# Nanobody substitutions against a SnoaL-like domain

The site posed a mixed chemical problem: acidic side chains, neutral polar groups and backbone atoms lay beside prolines and aromatic rings, spread over strands and loops. A binder had to bury surface there while leaving the polar groups with partners. The target was a SnoaL-like domain-containing protein from Paraburkholderia, possibly represented by just one domain, and the binder was a nanobody. All structures and outcomes below came from computational predictions assessed at the interface, and none was measured.

Target sequence: MNDRQMREVLDAHWRASSAGNLDAEHDIYADGVVCEYPQSGERIVGRSNLQALRGYHPDKPSGFGVRRIQGSGNLWVTEYTIDYKTQTALVVSIMEFADGKVVRETQYFSEPFDAPQWRMQWVEARR

Starting nanobody: QVQLQESGGGLVQAGGSLRLSCAASGNISSTSSRGWYRQAPGKEREFVAAIKFRDEINYADSVKGRFTISRDNAKNTVYLQMNSLKPEDTAVYYCASRLLTYWGQGTQVTVSS

The predicted pose of the binder on its target:
């Protein structure tokens, strides 16, 4: 699969996520995928486990906002936001492919926060 | 480490009011998102209300117009004002924060007919 075809697969994946279509969202994963959450030290092994976890999530997302998809070959990174009812999450997903399926995903989750004043002289505000 | 402590629950007659508080301590910003969930016996925990970063507010449809969420950043405390209470509002109410990583112990709300 070339990079253009991979981008189409990733676009479809994020559209499925945004639509709340758990089956279509999880089609991208290999059966034995490992998803890691480095911030908690957790690993989710298997597509079925991953889908069940996401379906059980207490706060169903109301929107996804993809900022950008970058990568080539078998390594791809997506920056995006998830609007949950309780909060907005800023998320990075790092996806490693084998045979056209994701075999490893690493996710980092963060909350937005106010810009601290101590560094204001070196930064500009986003529009 | 974050600690969330709910208070203000109790027994109230239908049509009455209660105000719940969620005080936060530890390594959490006073402007971080806070949410209220509730769980009735034999039911799944469900979303009630949230106040998000920069005071964006969401309510569950079942509580819109009756419940009001607010916060006092100086006290690192979020409030849930519950008016026009119904027996269906009977549940344990939980406060949650940081992508649902931290939960309080819960406070019981019982609404009698």
């Amino acid at each position: 699969m070339n990079d253009r075809q991979m981008r189409e697969v990733l676009d479809a994946h994020w559209r499925a996520s945004s639509a709340g279509n758990l089956d279509a969202e999880h089609d991208i994963y290999a059966d034995g995928v490992v998803c890691e959450y480095p911030q908690s030290g957790e690993r989710i092994v298997g597509r079925s486990n991953l889908q069940a976890l996401r379906g059980y999530h207490p706060d169903k997302p109301s929107g996804f906002g993809v900022r950008r998809i970058q990568g080539s070959g078998n390594l791809w990174v997506t920056e995006y936001t998830i609007d949950y009812k309780t909060q907005t999450a800023l998320v990075v997903s790092i996806m490693e492919f084998a045979d056209g399926k994701v075999v490893r995903e690493t996710q980092y989750f963060s909350e937005p926060f106010d810009a601290p004043q101590w560094r204001m002289q070196w930064v500009e505000a986003r529009r | 480490q974050v600690q969330l402590q709910e208070s203000g629950g109790g027994l109230v007659q239908a049509g009455g009011s209660l105000r719940l508080s969620c005080a936060a301590s530890g390594n959490i910003s006073s402007t971080s998102s806070r949410g209220w969930y509730r769980q009735a016996p034999g039911k799944e925990r469900e979303f009630v209300a949230a106040i998000k970063f920069r005071d964006e507010i969401n309510y569950a449809d079942s509580v819109k117009g009756r419940f009001t969420i607010s916060r006092d950043n100086a006290k690192n405390t979020v409030y849930l004002q519950m008016n026009s209470l119904k027996p269906e509002d009977t549940a344990v109410y939980y406060c949650a924060s940081r992508l649902l990583t931290y939960w309080g112990q819960g406070t019981q709300v019982t609404v009698s007919s």

Residues were numbered sequentially along each chain, without an antibody numbering scheme. In the starting model, the nanobody's CDR loops and framework gathered around target residues Y84 to Q87, with further contacts near P58 and along P112 to D114. Each round was built on and compared with the reference, the best design up to that point.

## Round 1: G35R+I51V+L99M

In the starting nanobody, G35 of CDR1 grazed target T86, and I51 of CDR2 had no consistent contact. L99 of CDR3 lay against target Q87, A89 and F109, its backbone hydrogen-bonded to Q87.

Computed binding went down sharply, and the complex could not be placed with confidence. Arginine may have been too large for the space beside T86, but the three substitutions could not be judged separately.

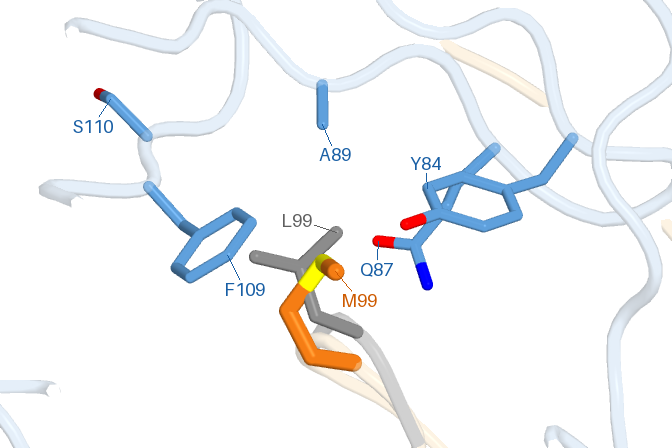
L99M near target Q87, A89 and F109, with the old side chain in gray, the new one in orange and target residues in blue. Throughout, dashed lines are the polar contacts of just the one model drawn; the text counts only contacts that most of the models share.

## Round 2: F53Y+R98G+L100F

The binder's F53, in CDR2, rested on target P112, F113 and D114. In CDR3, R98 brushed target Q87 and E111, while L100 sat against P58, D59 and T86.

This variant was a poorer predicted binder. With no reliable pose, there were no contacts to show whether the added hydroxyl, the lost charge or the larger ring mattered.

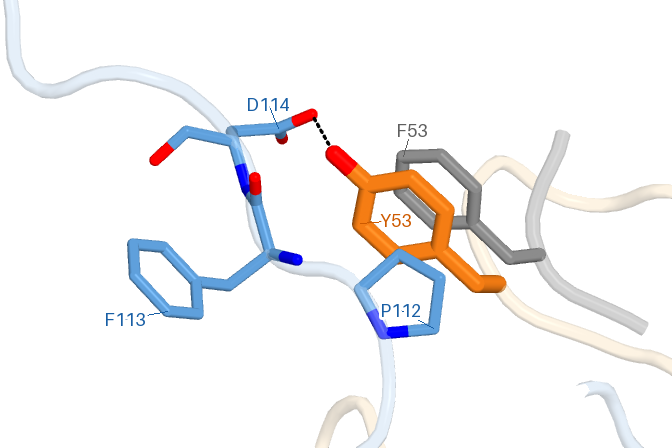
F53Y beside target P112, F113 and D114.

## Round 3: K52Y

K52 of CDR2 lay along target T86 and Q87 and hydrogen-bonded to the backbone of Y84.

The modelled interaction got much weaker with tyrosine, and its geometry was uncertain. A rigid, neutral ring probably could not imitate a flexible chain that delivered a charged donor to the target backbone.

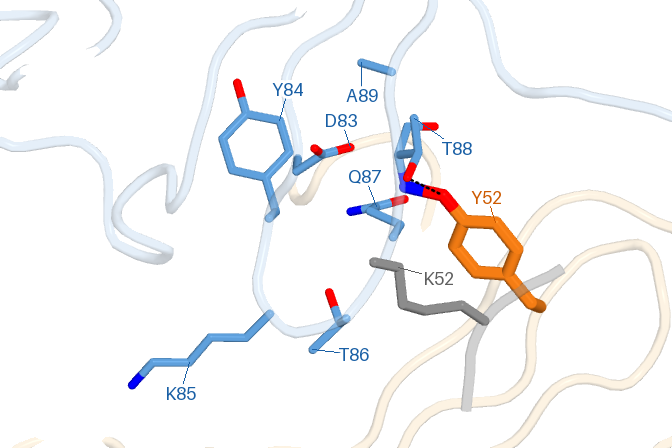
K52Y alongside the target stretch from D83 to A89.

## Round 4: G35S

The binder's G35 had no side chain and only skimmed target T86.

Serine left computed binding about level. S35 packed against T86, as did framework Y37 and F47, but Y37 lost its hydrogen bonds to target D59 and T86, and binder L100 lost contact with T86. The gains and losses apparently cancelled, and the starting design remained the reference.

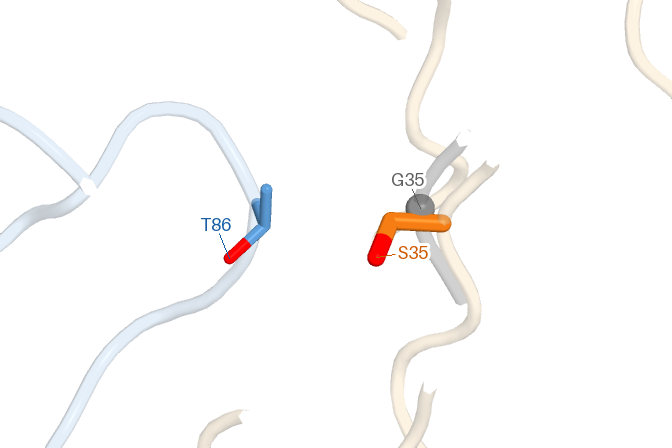
G35S next to target T86.

## Round 5: L99W

The binder's L99 contacted target Q87, A89 and F109 and made a backbone hydrogen bond to Q87.

The modelled interaction was essentially unchanged, so the substitution was not kept. W99 preserved those contacts and extended to target S110 and E111. Binder K52 gained a hydrogen bond to target T88, while Y37 lost its bond to D59. There seemed to be room for a large ring, but no net benefit from it.

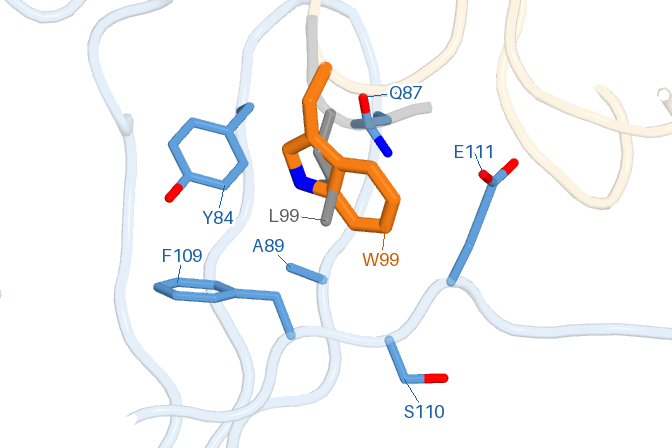
L99W among target Q87, A89, F109, S110 and E111.

## Round 6: K52R+S97G+L100V

Binder K52 bonded to the target's Y84 backbone and lay along T86 and Q87. In CDR3, S97 just reached target Q87, and L100 covered P58, D59 and T86.

Computed binding went up, and all three substitutions entered the reference. R52 hydrogen-bonded to the backbones of both Y84 and K85, V100 kept leucine's partners, and G97 made no consistent contact. Binder S33 gained bonds to target E111, although Y37 traded its T86 bond for packing and L99 lost its Q87 bond and F109 contact. Arginine's broad array of donors plausibly helped, but its share was not isolated.

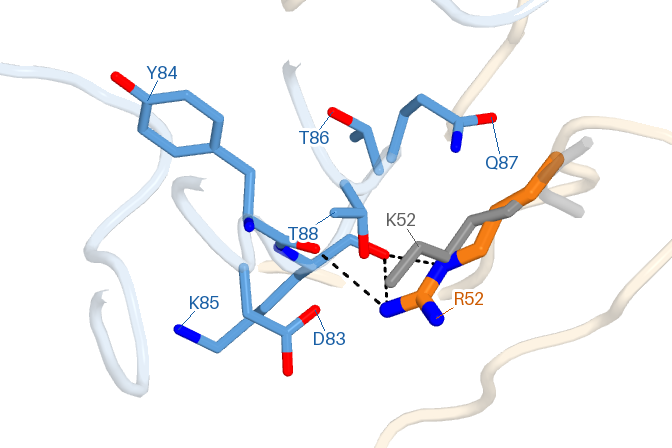
K52R with target residues D83 to T88.

## Round 7: G35A+R98K

Both binder residues had only glancing contacts: G35 with target T86, and R98 with target Q39, F109 and E111.

The pair made a better predicted binder and was carried forward. A35 packed on T86, while K98 only brushed E111. A methyl group may have filled a small gap without bringing serine's hydroxyl, though the lysine could also have contributed. In this model, binder R52 formed a salt bridge with target D83 and a hydrogen bond to T88.

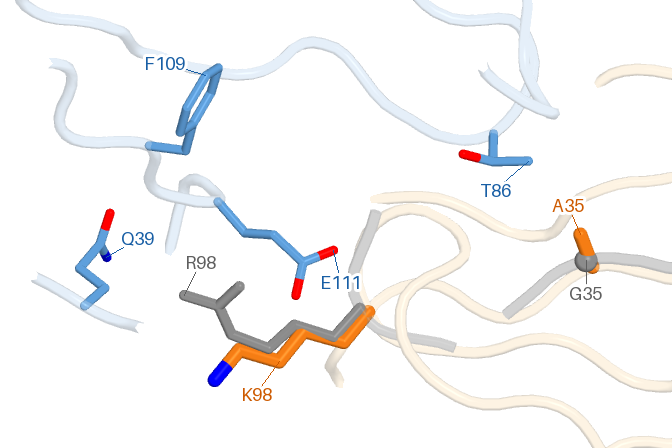
G35A and R98K with target T86, Q39, F109 and E111.

## Round 8: S33A+R52P

S33 of CDR1 touched target Q87 and bonded to E111 through both backbone and side chain. Binder R52 paired with target D83, bonded to T88 and lay across T86 and Q87.

The modelled interaction weakened greatly. A33 and P52 each retained only packing on Q87, and binder R54 lost its salt bridge to target D114. Binder L99 recovered its Q87 bond and F109 contact. The loss of polar anchors was the likely cause, and proline may also have strained CDR2.

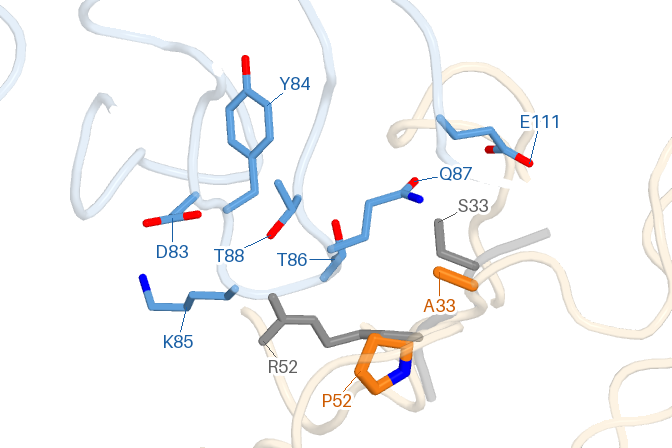
S33A and R52P with target D83, T86, Q87, T88 and E111.

## Round 9: S33Y

The binder's small S33 sat against target Q87 while hydrogen-bonding to E111.

With tyrosine there, computed binding fell steeply and no dependable pose emerged. The ring was probably too bulky for a point where CDR1 ran so close to the target.

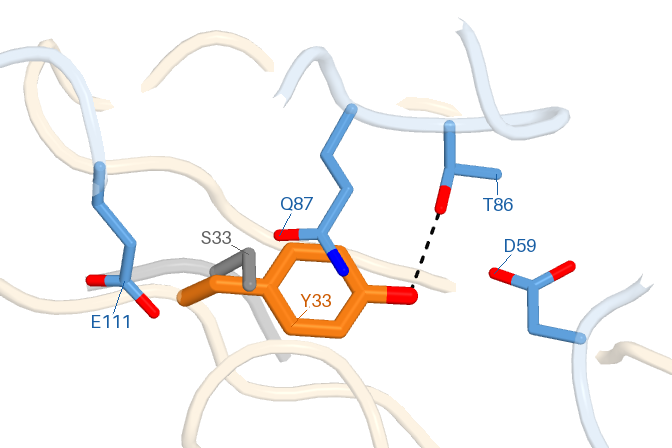
S33Y near target D59, T86, Q87 and E111.

## Round 10: F53W

The phenyl ring of binder F53 lay on target P112, F113 and D114.

Tryptophan gave a poorer predicted binder. W53 still packed on P112 and F113, and its contact with D114 became a hydrogen bond. The larger ring may have fitted this loop less well, but the contacts did not clearly explain the decline.

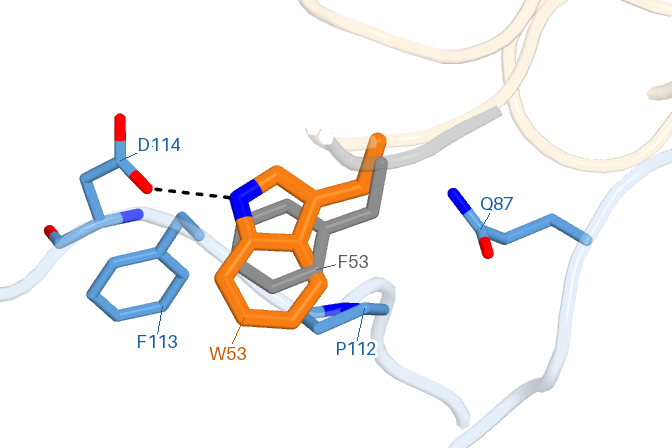
W at binder position 53, from F53W, beside target Q87, P112, F113 and D114.

## Round 11: S33G

Binder S33 packed on target Q87, with both its hydroxyl and its backbone bonded to E111.

The modelled interaction got stronger, and the glycine variant became the reference. G33 kept the backbone bond to E111. The backbone of binder F53 gained a bond to target Q87, and Y37 gained one to the backbone of target P58. Removing the side chain probably let the surfaces settle together, which was worth more than the hydroxyl's bond.

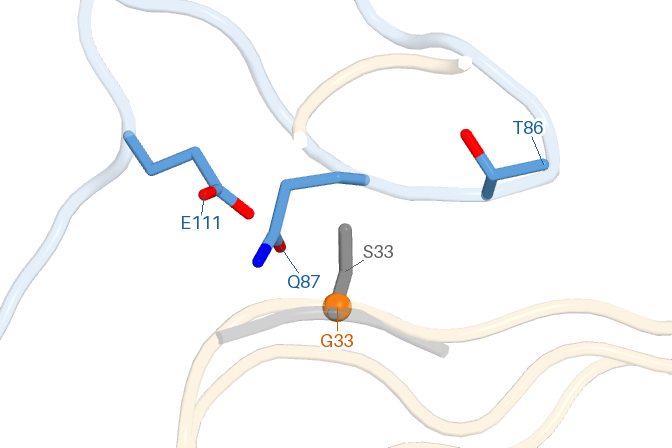
S33G with target T86, Q87 and E111.

## Round 12: V100K

V100 of CDR3 made a compact contact with target P58 and D59.

Computed binding dropped a long way. K100 hydrogen-bonded to target H57 and the D59 backbone, and binder Y37 and L99 picked up contacts with D59 and Y84, respectively. However, G33 lost its bond to target E111, and Y37 lost its P58 bond and T86 packing. The long, charged chain seemed to make its new bonds at the expense of the wider fit.

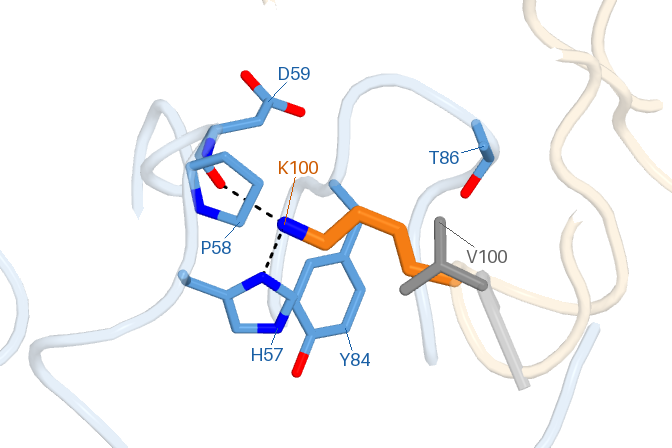
V100K near target H57, P58 and D59.

## Round 13: R52K+F53H

Binder R52 linked target D83 and T88 while lying over T86 and Q87. Its neighbor F53 covered target P112 to D114 and bonded to Q87 through its backbone.

The result was a weaker modelled interaction. K52 kept the packing but exchanged the D83 and T88 links for a bond to the Y84 backbone. H53 touched P112 and F113 and bonded to D114, but lost the Q87 bond. Either the missing guanidinium or the smaller, more polar ring could have been responsible.

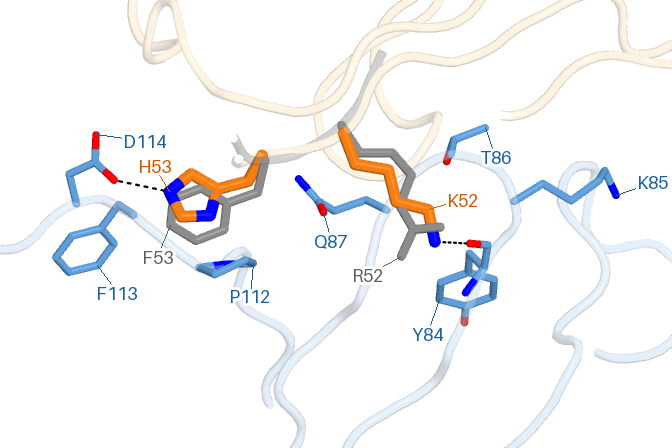
R52K and F53H with target Y84 to Q87 and P112 to D114.

## Round 14: R52K+F53L+V100L

In the reference, R52 engaged target D83, T86, Q87 and T88, F53 met Q87 and P112 to D114, and V100 rested on P58 and D59.

Computed binding went down. K52 kept the D83 salt bridge and reached Y84 and K85, but lost T88. L53 held only P112 and F113, while L100 added T86 and binder L99 added target S110. The salt bridge was apparently not enough, and reduced coverage at position 53 was one possible cost.

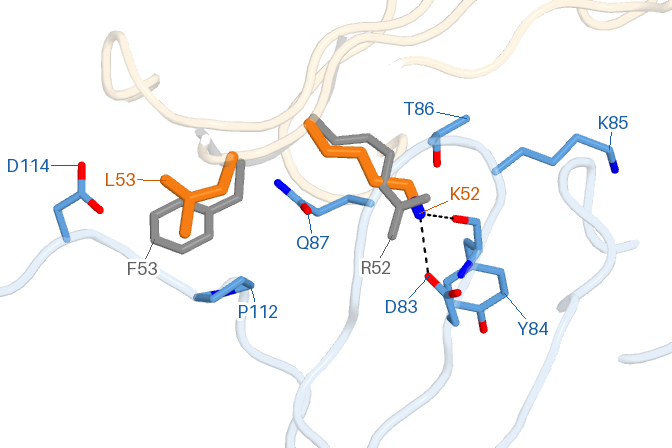
R52K and F53L with target D83 to Q87, P112 and D114.

## Round 15: G33E

The binder's G33 contacted target E111 through a backbone hydrogen bond.

Glutamate made a far poorer predicted binder. E33 packed on target Q87 but brought its negative charge close to E111. The bond to E111 disappeared, as did the one from binder F53 to Q87. Repulsion and crowding probably acted together.

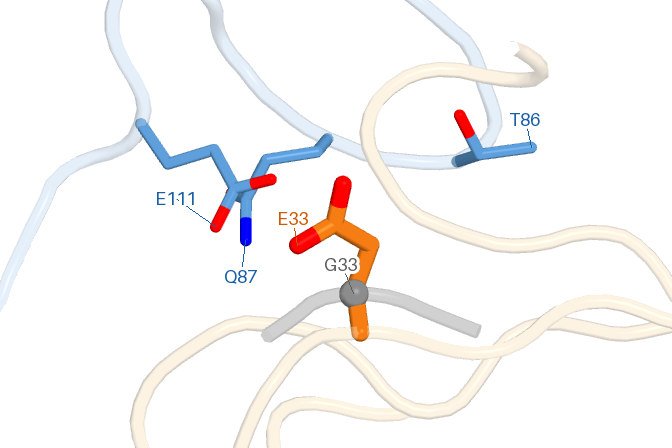
G33E beside target T86, Q87 and E111.

## Round 16: R52D

Binder R52 stretched across target T86 and Q87, bonding to T88 and pairing with D83.

The modelled interaction became much weaker, with no trustworthy pose. Aspartate was presumably too short to span these residues, and its charge would have opposed D83.

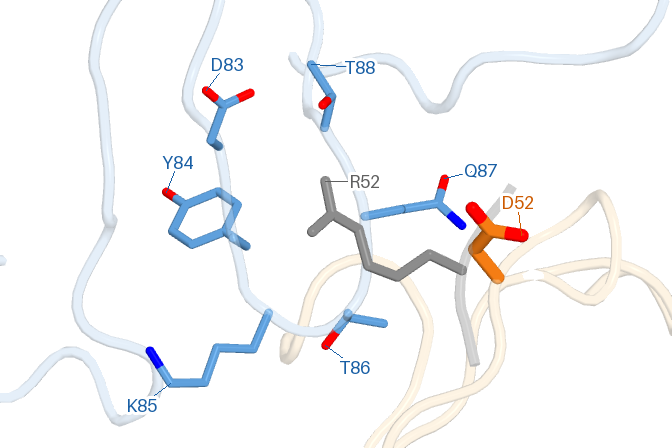
R52D alongside target D83 to T88.

## The resulting design

The best design was the reference from round 11, carrying S33G+G35A+K52R+S97G+R98K+L100V. It was a far better predicted binder than the starting nanobody, and its interface was modelled with confidence.

Final sequence: QVQLQESGGGLVQAGGSLRLSCAASGNISSTSGRAWYRQAPGKEREFVAAIRFRDEINYADSVKGRFTISRDNAKNTVYLQMNSLKPEDTAVYYCAGKLVTYWGQGTQVTVSS

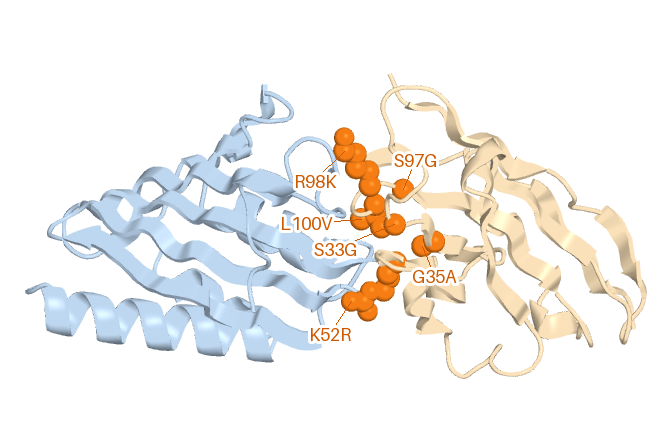
The whole final complex, with the target in pale blue, the binder in pale orange and side chains that differ from the start as orange spheres.

## What the predictions favored

At the center, the predictions favored close packing around target T86, supplied by binder A35, Y37, F47, A50 and R52, with binder N58 bonded to the backbone of target K85. Position 52 did best with a long, positive hydrogen-bond donor that could reach target D83 and T88. Arginine was in the best design, though it was never compared with lysine alone.

The clearest single gain came from glycine at binder position 33, whose backbone bonded to target E111, as did neighboring S32. The target's P112 to D114 loop was best served by phenylalanine at 53, with R54 pairing with D114. Target P58 was covered by the compact, nonpolar V100 together with framework Y37 and W103. Position 99, over target Q87 and A89, accepted leucine or tryptophan in the starting background, and the separate value of G97 and K98 remained unresolved.

The predictions argued against bulk or negative charge at 33, tyrosine or aspartate at 52, tryptophan at 53 and lysine at 100. A new hydrogen bond or a wider contact did not ensure stronger computed binding, especially when it disturbed the fit elsewhere.